A phenylalanine on a loop, just after a proline, marked one end of the binding site on the target, a double zinc ribbon domain-containing protein from Chlamydiia. A structure prediction model generated all the structures and binding outcomes described here, and none was measured.

The target sequence was: MKILSTVSDNLIRFFYPAYCLHCDERVEKAHHLLCSSCFQQLEWIDRSQRCPRCWGPKKCSRCLPLHPHRSLFEPCGPILDLHREFLKTKRGKTLASLMVFALSKTSWPFPEVIVPLIESPFPKQEPLYYLGKEFASLLSCSLSLPNSTLQDKKVLLITDILWKAEELIKEKQRLADFFPEKIFTFALIDQRS

The starting design, a 63-residue minibinder, was: MARFRDEFDEDFDDLEARMSPSERRAVDEAIDYLIIPPEEWISAKKDLYELLLYKKRQAERAA

Structure prediction before any mutation:
């Protein structure tokens, strides 16, 4: 198990000044990953240009099983640098904060359980597990894998990159076998074409 | 010298008063990681407080 320590992280930052992952300018605080300018360049998906059910780039008949769904970012700009760093370090505080902010803009019921889309037999080795953990921690709700504790719960299924709607639809069908009350889905970056 | 907080913040003060200290710290941490311009902090915090208040109301109805 890799030990993540606040003290260890601070010592590294003191000896190696922090630079913006996107533009290489120095960042204002040791824990920031982007400078203020690049953070403001994050390309949030514009709701008005998306399918109201699945937030896909255009209307399609296959999207109804994905509803309700939201995708947060276009697959361009500084979000890609944040995601790459997240995959490398498994540190998800910035991405989790973005997801909480996005959730605050929905009219959805509050999620009682966060489920990360993980197909690996070793889920705690996946970066997405730790993003889900940070997200659930900020919301003070549970993180779970697919199991019977989902029964009668409002479940938010999350993934970092959405390549195909079928991936989330398949997992929603799997989760439905545990009889949750509702399933909503979030994708951080929408790569559908 | 603007006093936007004083003129527009009555609803914000009510929301903040309903939060626990740990909830306020969680919101402050999220805002810090979001690198939001200072003029947008009140609006962003309001959205996060409303989300947490909705959580509490939802839990009460389920009880």
């Amino acid at each position: 198990m890799k030990i993540l320590s606040t003290v260890s992280d601070n010592l590294i930052r003191f000896f190696y000044p922090a630079y913006c992952l996107h533009c290489d300018e120095r960042v204002e605080k040791a824990h920031h990953l982007l400078c203020s300018s690049c953070f403001q360049q994050l390309e949030w998906i514009d709701r008005s240009q998306r399918c109201p059910r699945c937030w896909g780039p255009k209307k399609c008949s296959r999207c109804l099983p994905l509803h309700p769904h939201r995708s947060l970012f276009e697959p361009c700009g500084p979000i890609l640098d944040l995601h790459r760093e997240f995959l490398k370090t498994k540190r998800g505080k910035t991405l989790a904060s973005l997801m909480v902010f996005a959730l605050s803009k929905t009219s959805w019921p509050f999620p009682e359980v966060i489920v990360p889309l993980i197909e690996s037999p070793f889920p705690k080795q996946e970066p997405l597990y730790y993003l889900g953990k940070e997200f659930a921690s900020l919301l003070s709700c549970s993180l779970s894998l697919p199991n019977s504790t989902l029964q009668d719960k409002k479940v938010l299924l999350i993934t970092d990159i959405l390549w195909k709607a079928e991936e989330l639809i398949k997992e929603k069908q799997r989760l439905a076998d545990f009889f949750p009350e509702k399933i909503f889905t979030f994708a951080l970056i929408d790569q559908r074409s | 010298m603007a006093r936007f907080r004083d003129e527009f913040d009555e609803d914000f003060d009510d929301l903040e008063a309903r939060m626990s200290p740990s909830e306020r710290r969680a919101v402050d941490e999220a805002i810090d990681y979001l690198i939001i311009p200072p003029e947008e902090w009140i609006s962003a915090k309001k959205d996060l407080y409303e989300l947490l208040l909705y959580k509490k109301r939802q839990a009460e109805r389920a009880a």

That phenylalanine, target Phe110, met Leu51, Lys55 and Gln58 of the binder's fourth helix. Along the same helix, Tyr54 rested on target Pro109, Leu48 touched target Val100, and Asp47 formed a salt bridge with target Lys105. The binder's third helix and the following loop covered the other end of the site, where Tyr33, Leu34 and Ile35 lay on a surface that included target His31, Phe39 and Leu98. Beside them, binder Glu29 and Asp32 paired with target Lys93 and Lys29, respectively. Each variant was compared with its parent, the best design up to that point.

With tyrosine in place of Phe4 and phenylalanine in place of Leu52, the binder's predicted affinity rose. Position 4, in the first helix, made no lasting contact with the target before or after. Leu52 had made none either, but the larger ring reached target Leu139, and binder Asp32 gained a hydrogen bond to target His32. The added nonpolar contact was the likelier cause, although the substitutions were not separated. Both were carried forward.

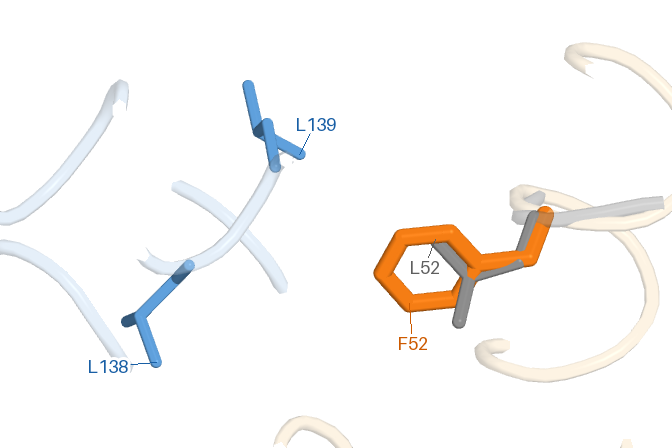
Phenylalanine in place of binder Leu52 near target Leu138 and Leu139, with the old side chain gray, the new one orange and target residues blue. In every panel, a dashed line is a polar contact in that particular model; the text follows the consensus of the predictions, so the two can differ.

Lysine in place of Tyr33, with alanine in place of Leu34, sent computed binding sharply down. The lysine stayed against target His31 and Lys93 and made a backbone hydrogen bond with target Thr94. The alanine still touched target Ser97 and Leu98 but fell short of the rings of Phe39 and Phe101. Leaving that hydrophobic patch underfilled probably hurt, as removing the tyrosine ring may also have done.

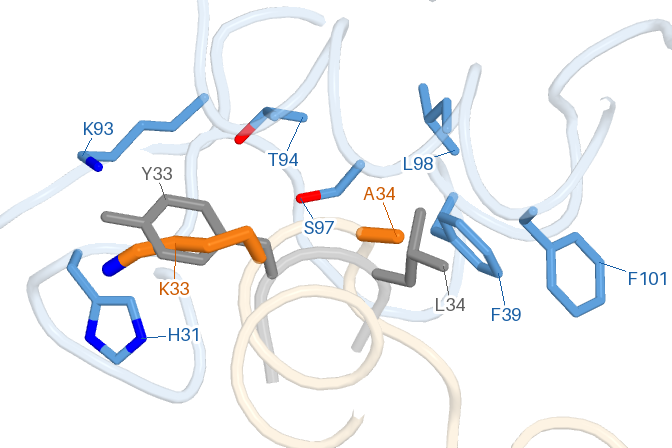
Lysine in place of binder Tyr33 and alanine in place of Leu34, with target His31, Phe39, Lys93, Leu98 and Phe101.

A variant with tryptophan in place of Ala26 and tyrosine in place of Lys55 was predicted to bind far more weakly. It could not be placed reliably on the target, so its contacts were unknown. In the parent, Ala26 only grazed target Leu138, whereas Lys55 lay along target Phe110 and hydrogen-bonded to the backbone of target Leu139 and Ser140. A rigid ring seemed a poor substitute for that flexible, amine-tipped chain, though the bulky tryptophan could also have interfered.

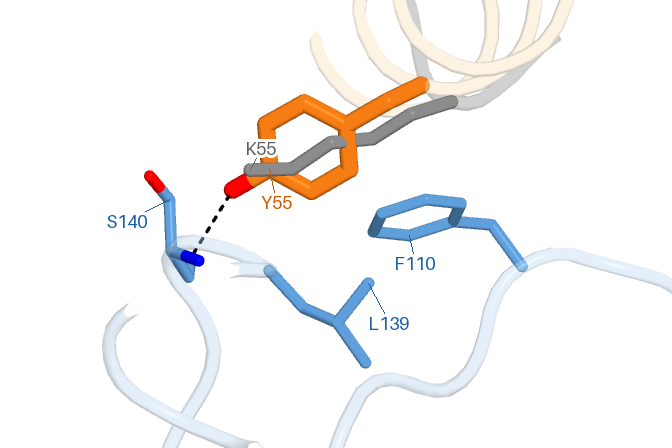
Tyrosine in place of binder Lys55, beside target Phe110, Leu139 and Ser140.

Phenylalanine in place of Leu34 and tyrosine in place of Phe52 brought a large decrease in predicted affinity. Phe34 touched the same target residues as the leucine, while Tyr52 traded packing against target Leu139 for a hydrogen bond to the backbone of target Leu138. Binder Glu29 also came close to the like charge of target Glu134. A poorly fitting ring, lost nonpolar contact or repulsion could each have contributed.

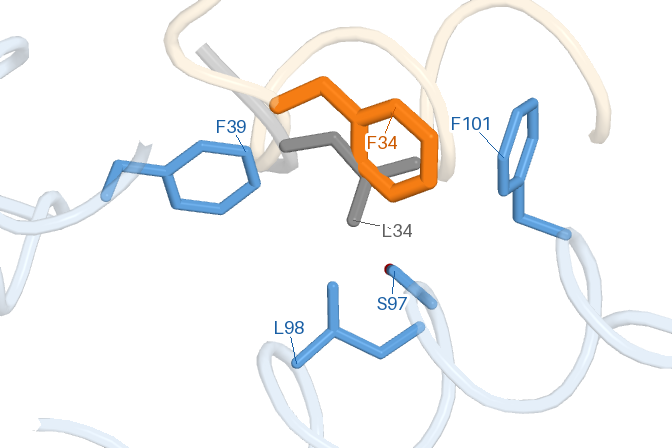
Phenylalanine in place of binder Leu34, among target Phe39, Ser97, Leu98 and Phe101.

Methionine in place of Ala44 and serine in place of Asp47 left computed binding about the same. The methionine lay against target Val100 and Phe101, where alanine had only brushed the ring. The serine gave up the salt bridge to target Lys105 and touched Ser104 instead. The binder shifted, and its Leu51 lost contact with target Leu103 and Ser104, so gains and losses may have cancelled. The parent was retained.

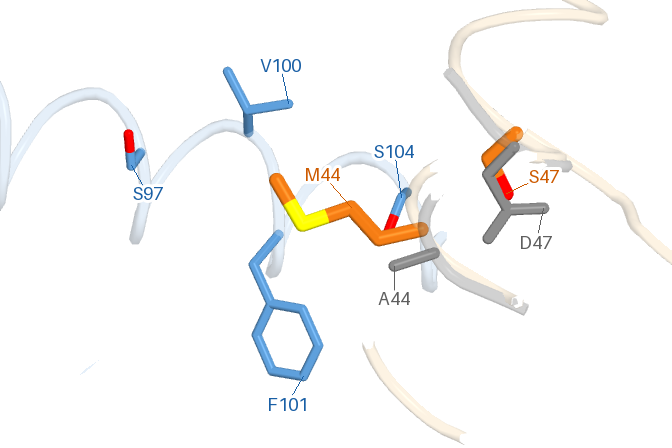
Methionine in place of binder Ala44 and serine in place of Asp47 near target Val100, Phe101 and Ser104, with the old binder laid onto the new pose.

With glycine in place of Tyr33 and arginine in place of Gln58, predicted affinity fell steeply, and no dependable complex emerged. Glycine removed the ring that had covered target His31, Lys93 and Thr94, and it tends to loosen helices. Gln58 had hydrogen-bonded to the backbone of target Phe110 and leaned on target Lys154, whose charge might repel an arginine. Either substitution could have been responsible.

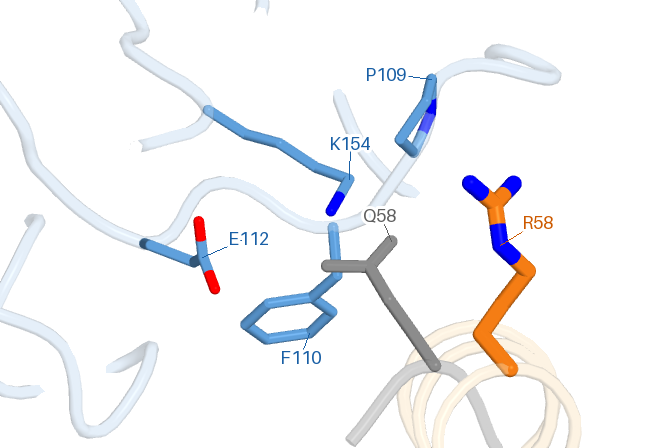
Arginine in place of binder Gln58, with target Pro109, Phe110, Glu112 and Lys154.

Glycine in place of Ala30, combined with serine in place of Asp47, was expected to reduce affinity. Position 30 remained in marginal contact with target Ser97. The serine made a hydrogen bond to target Lys105 where the salt bridge had been, and binder Asp32 lost a hydrogen bond to target His32. Because Ser47 had appeared earlier without net harm, suspicion fell on the glycine, which may have destabilized the third helix.

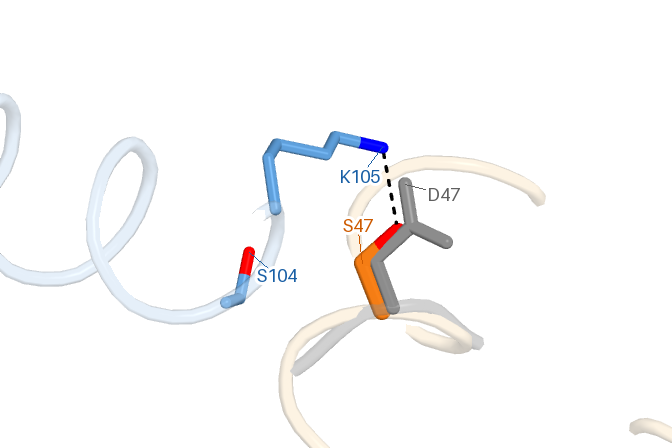
Serine in place of binder Asp47, next to target Ser104 and Lys105.

Leucine in place of Phe52 and phenylalanine in place of Lys55 made computed binding go down by a wide margin. The binder's position became uncertain. Restoring Leu52 removed the ring that had reached target Leu139, but the starting design had docked with that leucine. The stronger suspect was therefore Phe55, whose side chain could donate no hydrogen bond to the target backbone.

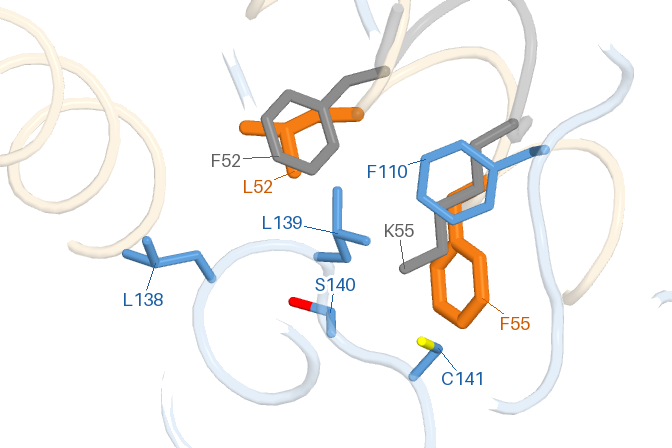
Phenylalanine in place of binder Lys55 and leucine in place of Phe52, with target Phe110, Leu138, Leu139 and Ser140.

For methionine in place of Ala44 and valine in place of Gln58, the prediction was much weaker binding. Met44 again lay against target Phe101. The short, nonpolar valine lost the glutamine's hydrogen bond to the backbone of target Phe110 and kept no steady hold on that residue or on target Lys154. Since Met44 had been tolerated in another pairing, the loss of the glutamine probably mattered more.

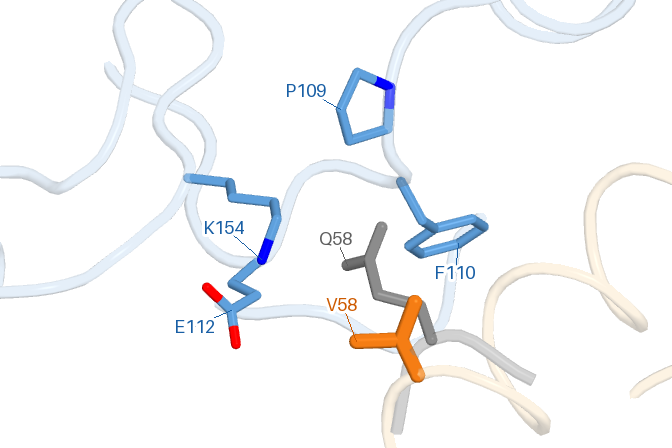
Valine in place of binder Gln58, near target Pro109, Phe110, Glu112 and Lys154.

Arginine in place of Ala26 and valine in place of Ile35 increased predicted affinity. Where alanine had scarcely reached target Leu138, the long arginine hydrogen-bonded to the backbone of target Ser137 and lay against Ser140. The valine kept the isoleucine's contacts with target His32, Ser36 and Phe39. The arginine's reach offered the more evident explanation, though neither substitution was tested alone. This variant became the parent.

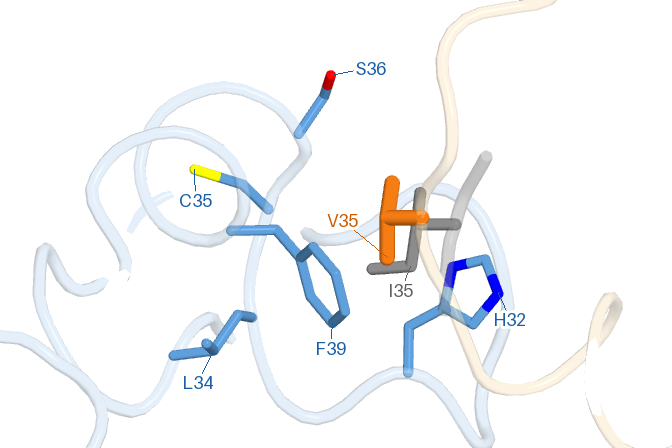
Valine in place of binder Ile35, with target His32, Ser36 and Phe39.

With threonine in place of Pro37 and aspartate in place of Gln58, computed binding went down. The loop proline's faint contact with target Gln40 disappeared. Aspartate, shorter than glutamine and lacking its amide donor, only skimmed target Pro109 and Phe110 and lost the backbone hydrogen bond. This again suggested a need for the glutamine, although a more flexible binder loop may have added to the cost.

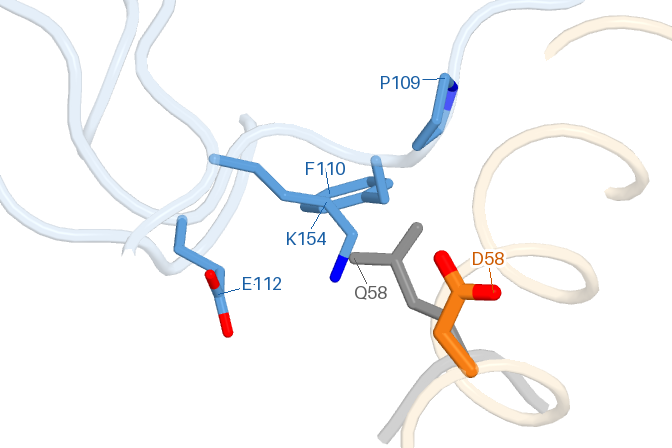
Aspartate in place of binder Gln58, beside target Pro109, Phe110, Glu112 and Lys154.

Alanine in place of Arg26 and leucine in place of Lys55 caused a large fall in predicted affinity, leaving no trustworthy bound arrangement. Both substitutions removed side chains that had donated hydrogen bonds to the target backbone between Ser137 and Ser140. Earlier parents had docked with Ala26, so the size of the fall pointed mainly to the missing lysine.

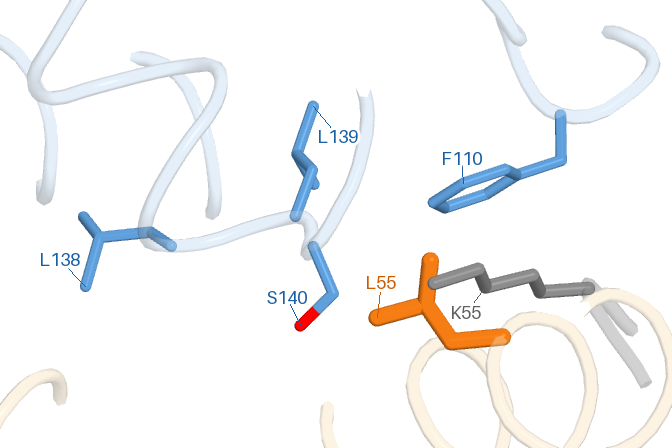
Leucine in place of binder Lys55, with target Phe110, Leu138, Leu139 and Ser140.

The variant carrying tyrosine in place of Leu51 and leucine in place of Lys55 was predicted to bind much more weakly. Leu55 still touched target Phe110 but made no hydrogen bonds to target Leu139 and Ser140, which suggested that nonpolar contact alone could not replace the lysine. Tyr51 kept target Leu103 and Ser104 but lost Phe110, and may have shared the blame. Binder Leu48 and Phe52 also came away from target Val100 and Leu139.

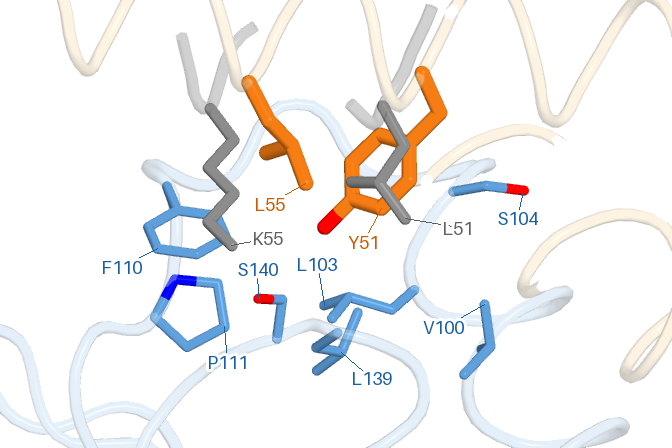
Tyrosine in place of binder Leu51 and leucine in place of Lys55, among target Leu103, Ser104, Phe110, Leu139 and Ser140.

Arginine in place of Leu34, together with glycine in place of Asp47, was expected to reduce affinity greatly. The modelled complex was too uncertain for its contacts to be read. Arginine put a charge where leucine had nestled among target Phe39, Leu98 and Phe101, and burying it there would probably be costly. Glycine removed the salt bridge to target Lys105 and may have weakened the fourth helix.

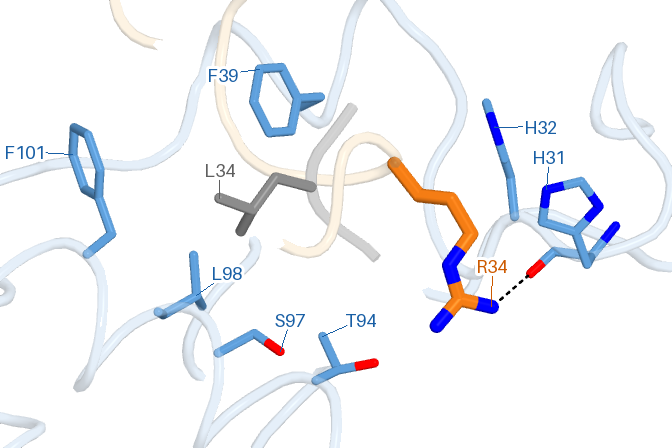
Arginine in place of binder Leu34, with target Phe39, Ser97, Leu98 and Phe101.

With glutamine in place of Asp32 and leucine in place of Tyr33, predicted affinity decreased. The neutral glutamine kept a backbone hydrogen bond with target His32 but lost the salt bridge to target Lys29 and the hydrogen bond to His31. The leucine preserved the tyrosine's partners and added target Ser97. The contacts thus implicated the missing carboxylate, without ruling out a benefit from the aromatic ring.

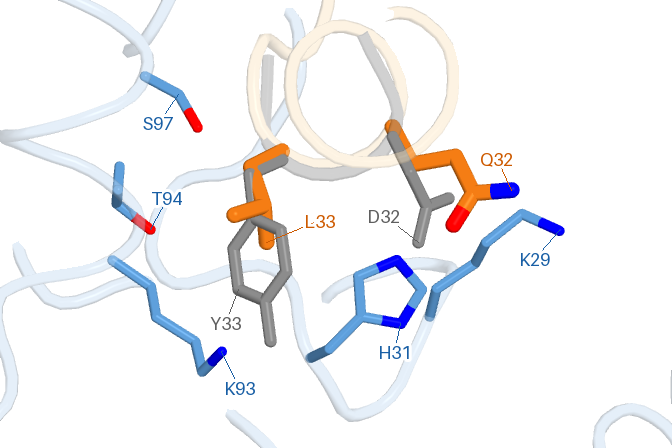
Leucine in place of binder Tyr33 and glutamine in place of Asp32, near target Lys29, His31, Lys93, Thr94 and Ser97.

Isoleucine in place of Ala30 and alanine in place of Asp47 gave a variant predicted to bind more tightly. Ala30 had hardly met the target, whereas the isoleucine sat against target Ser97, Val100 and Leu138. Ala47 gave up the salt bridge and only grazed target Ser104 and Lys105. Binder Arg26, Asp32 and Val35 gained hydrogen bonds with target Ser140, His32 and Ser36, respectively. Filling a largely nonpolar gap plausibly outweighed the lost charge pair, and both substitutions passed into the new parent.

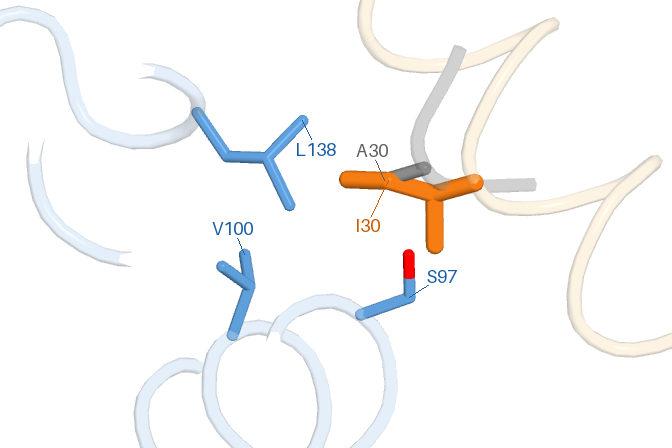
Isoleucine in place of binder Ala30, with target Ser97, Val100 and Leu138.

Isoleucine in place of Arg3 and threonine in place of Ser20 left predicted affinity essentially unchanged. Position 3 lay in the binder's first helix and position 20 in a loop. Neither engaged the target steadily before or after, which fitted the outcome, and the substitutions were not kept.

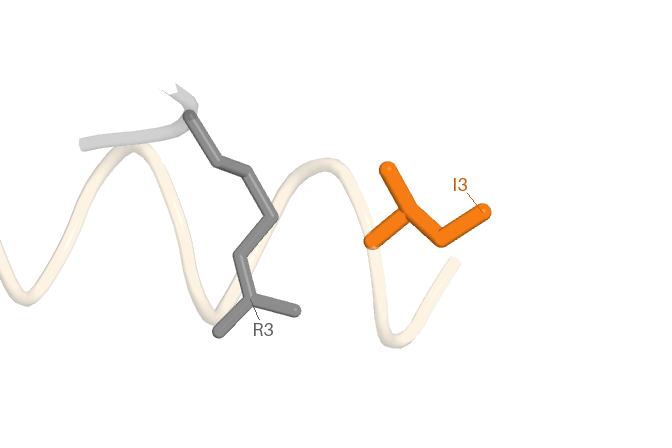
Isoleucine in place of binder Arg3, with the old binder laid onto the new pose and no target residue close enough to be drawn.

With lysine in place of Arg26 and glutamate in place of Leu34, computed binding went far down, and the binder found no convincing position. Arg26 had touched target Leu138 and hydrogen-bonded to Ser140, and lysine at least preserved its charge. Glutamate was the more drastic change, offering a carboxylate to the patch around target Phe39 and Leu98, and was the likelier cause. The parent stood.

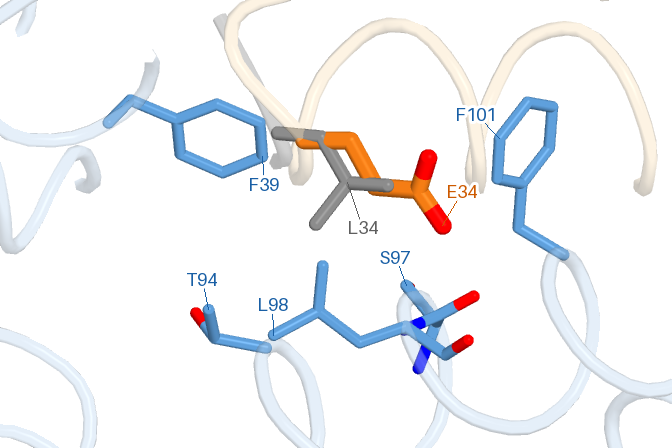
Glutamate in place of binder Leu34, among target Phe39, Thr94, Ser97, Leu98 and Phe101.

The best design overall was: MARYRDEFDEDFDDLEARMSPSERRRVDEIIDYLVIPPEEWISAKKALYELFLYKKRQAERAA

It differed from the start by Tyr4, Arg26, Ile30, Val35, Ala47 and Phe52. It was predicted to bind far more tightly than the starting design, and its interface was modelled with confidence.

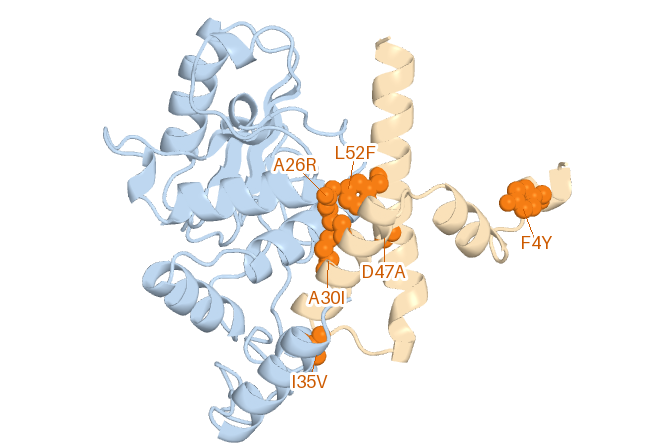
The whole final complex, with the target pale blue, the binder pale orange and the side chains that differ from the start as orange spheres.

Taken together, the predictions favored an aliphatic center with polar anchors at either end, although paired substitutions left each residue's share an inference. In the center, binder Leu34 covered target Phe39 and Leu98, Ile30 filled the space by target Val100 and Leu138, and Leu48 and Leu51 continued along the target helix toward Phe110. At the Phe110 end, the favored side chains were long hydrogen-bond donors: Lys55 to the backbone of target Leu139 and Ser140, Gln58 to the backbone of target Phe110, and Arg26 to target Ser140. Binder Tyr54 covered target Pro109 beside them. At the other end, acidic Glu29 and Asp32 met target Lys93 and Lys29, while Tyr33 lay on target His31 and Val35 on target Phe39.

The salt bridge at binder position 47 appeared dispensable, and the role of Phe52 remained uncertain because it was not among the final contacts. The predictions disfavored every variant that replaced Lys55 or Gln58, and every one that made position 34 small, aromatic or charged. They also went against variants that removed the charge of Asp32 or put glycine into the helices facing the target.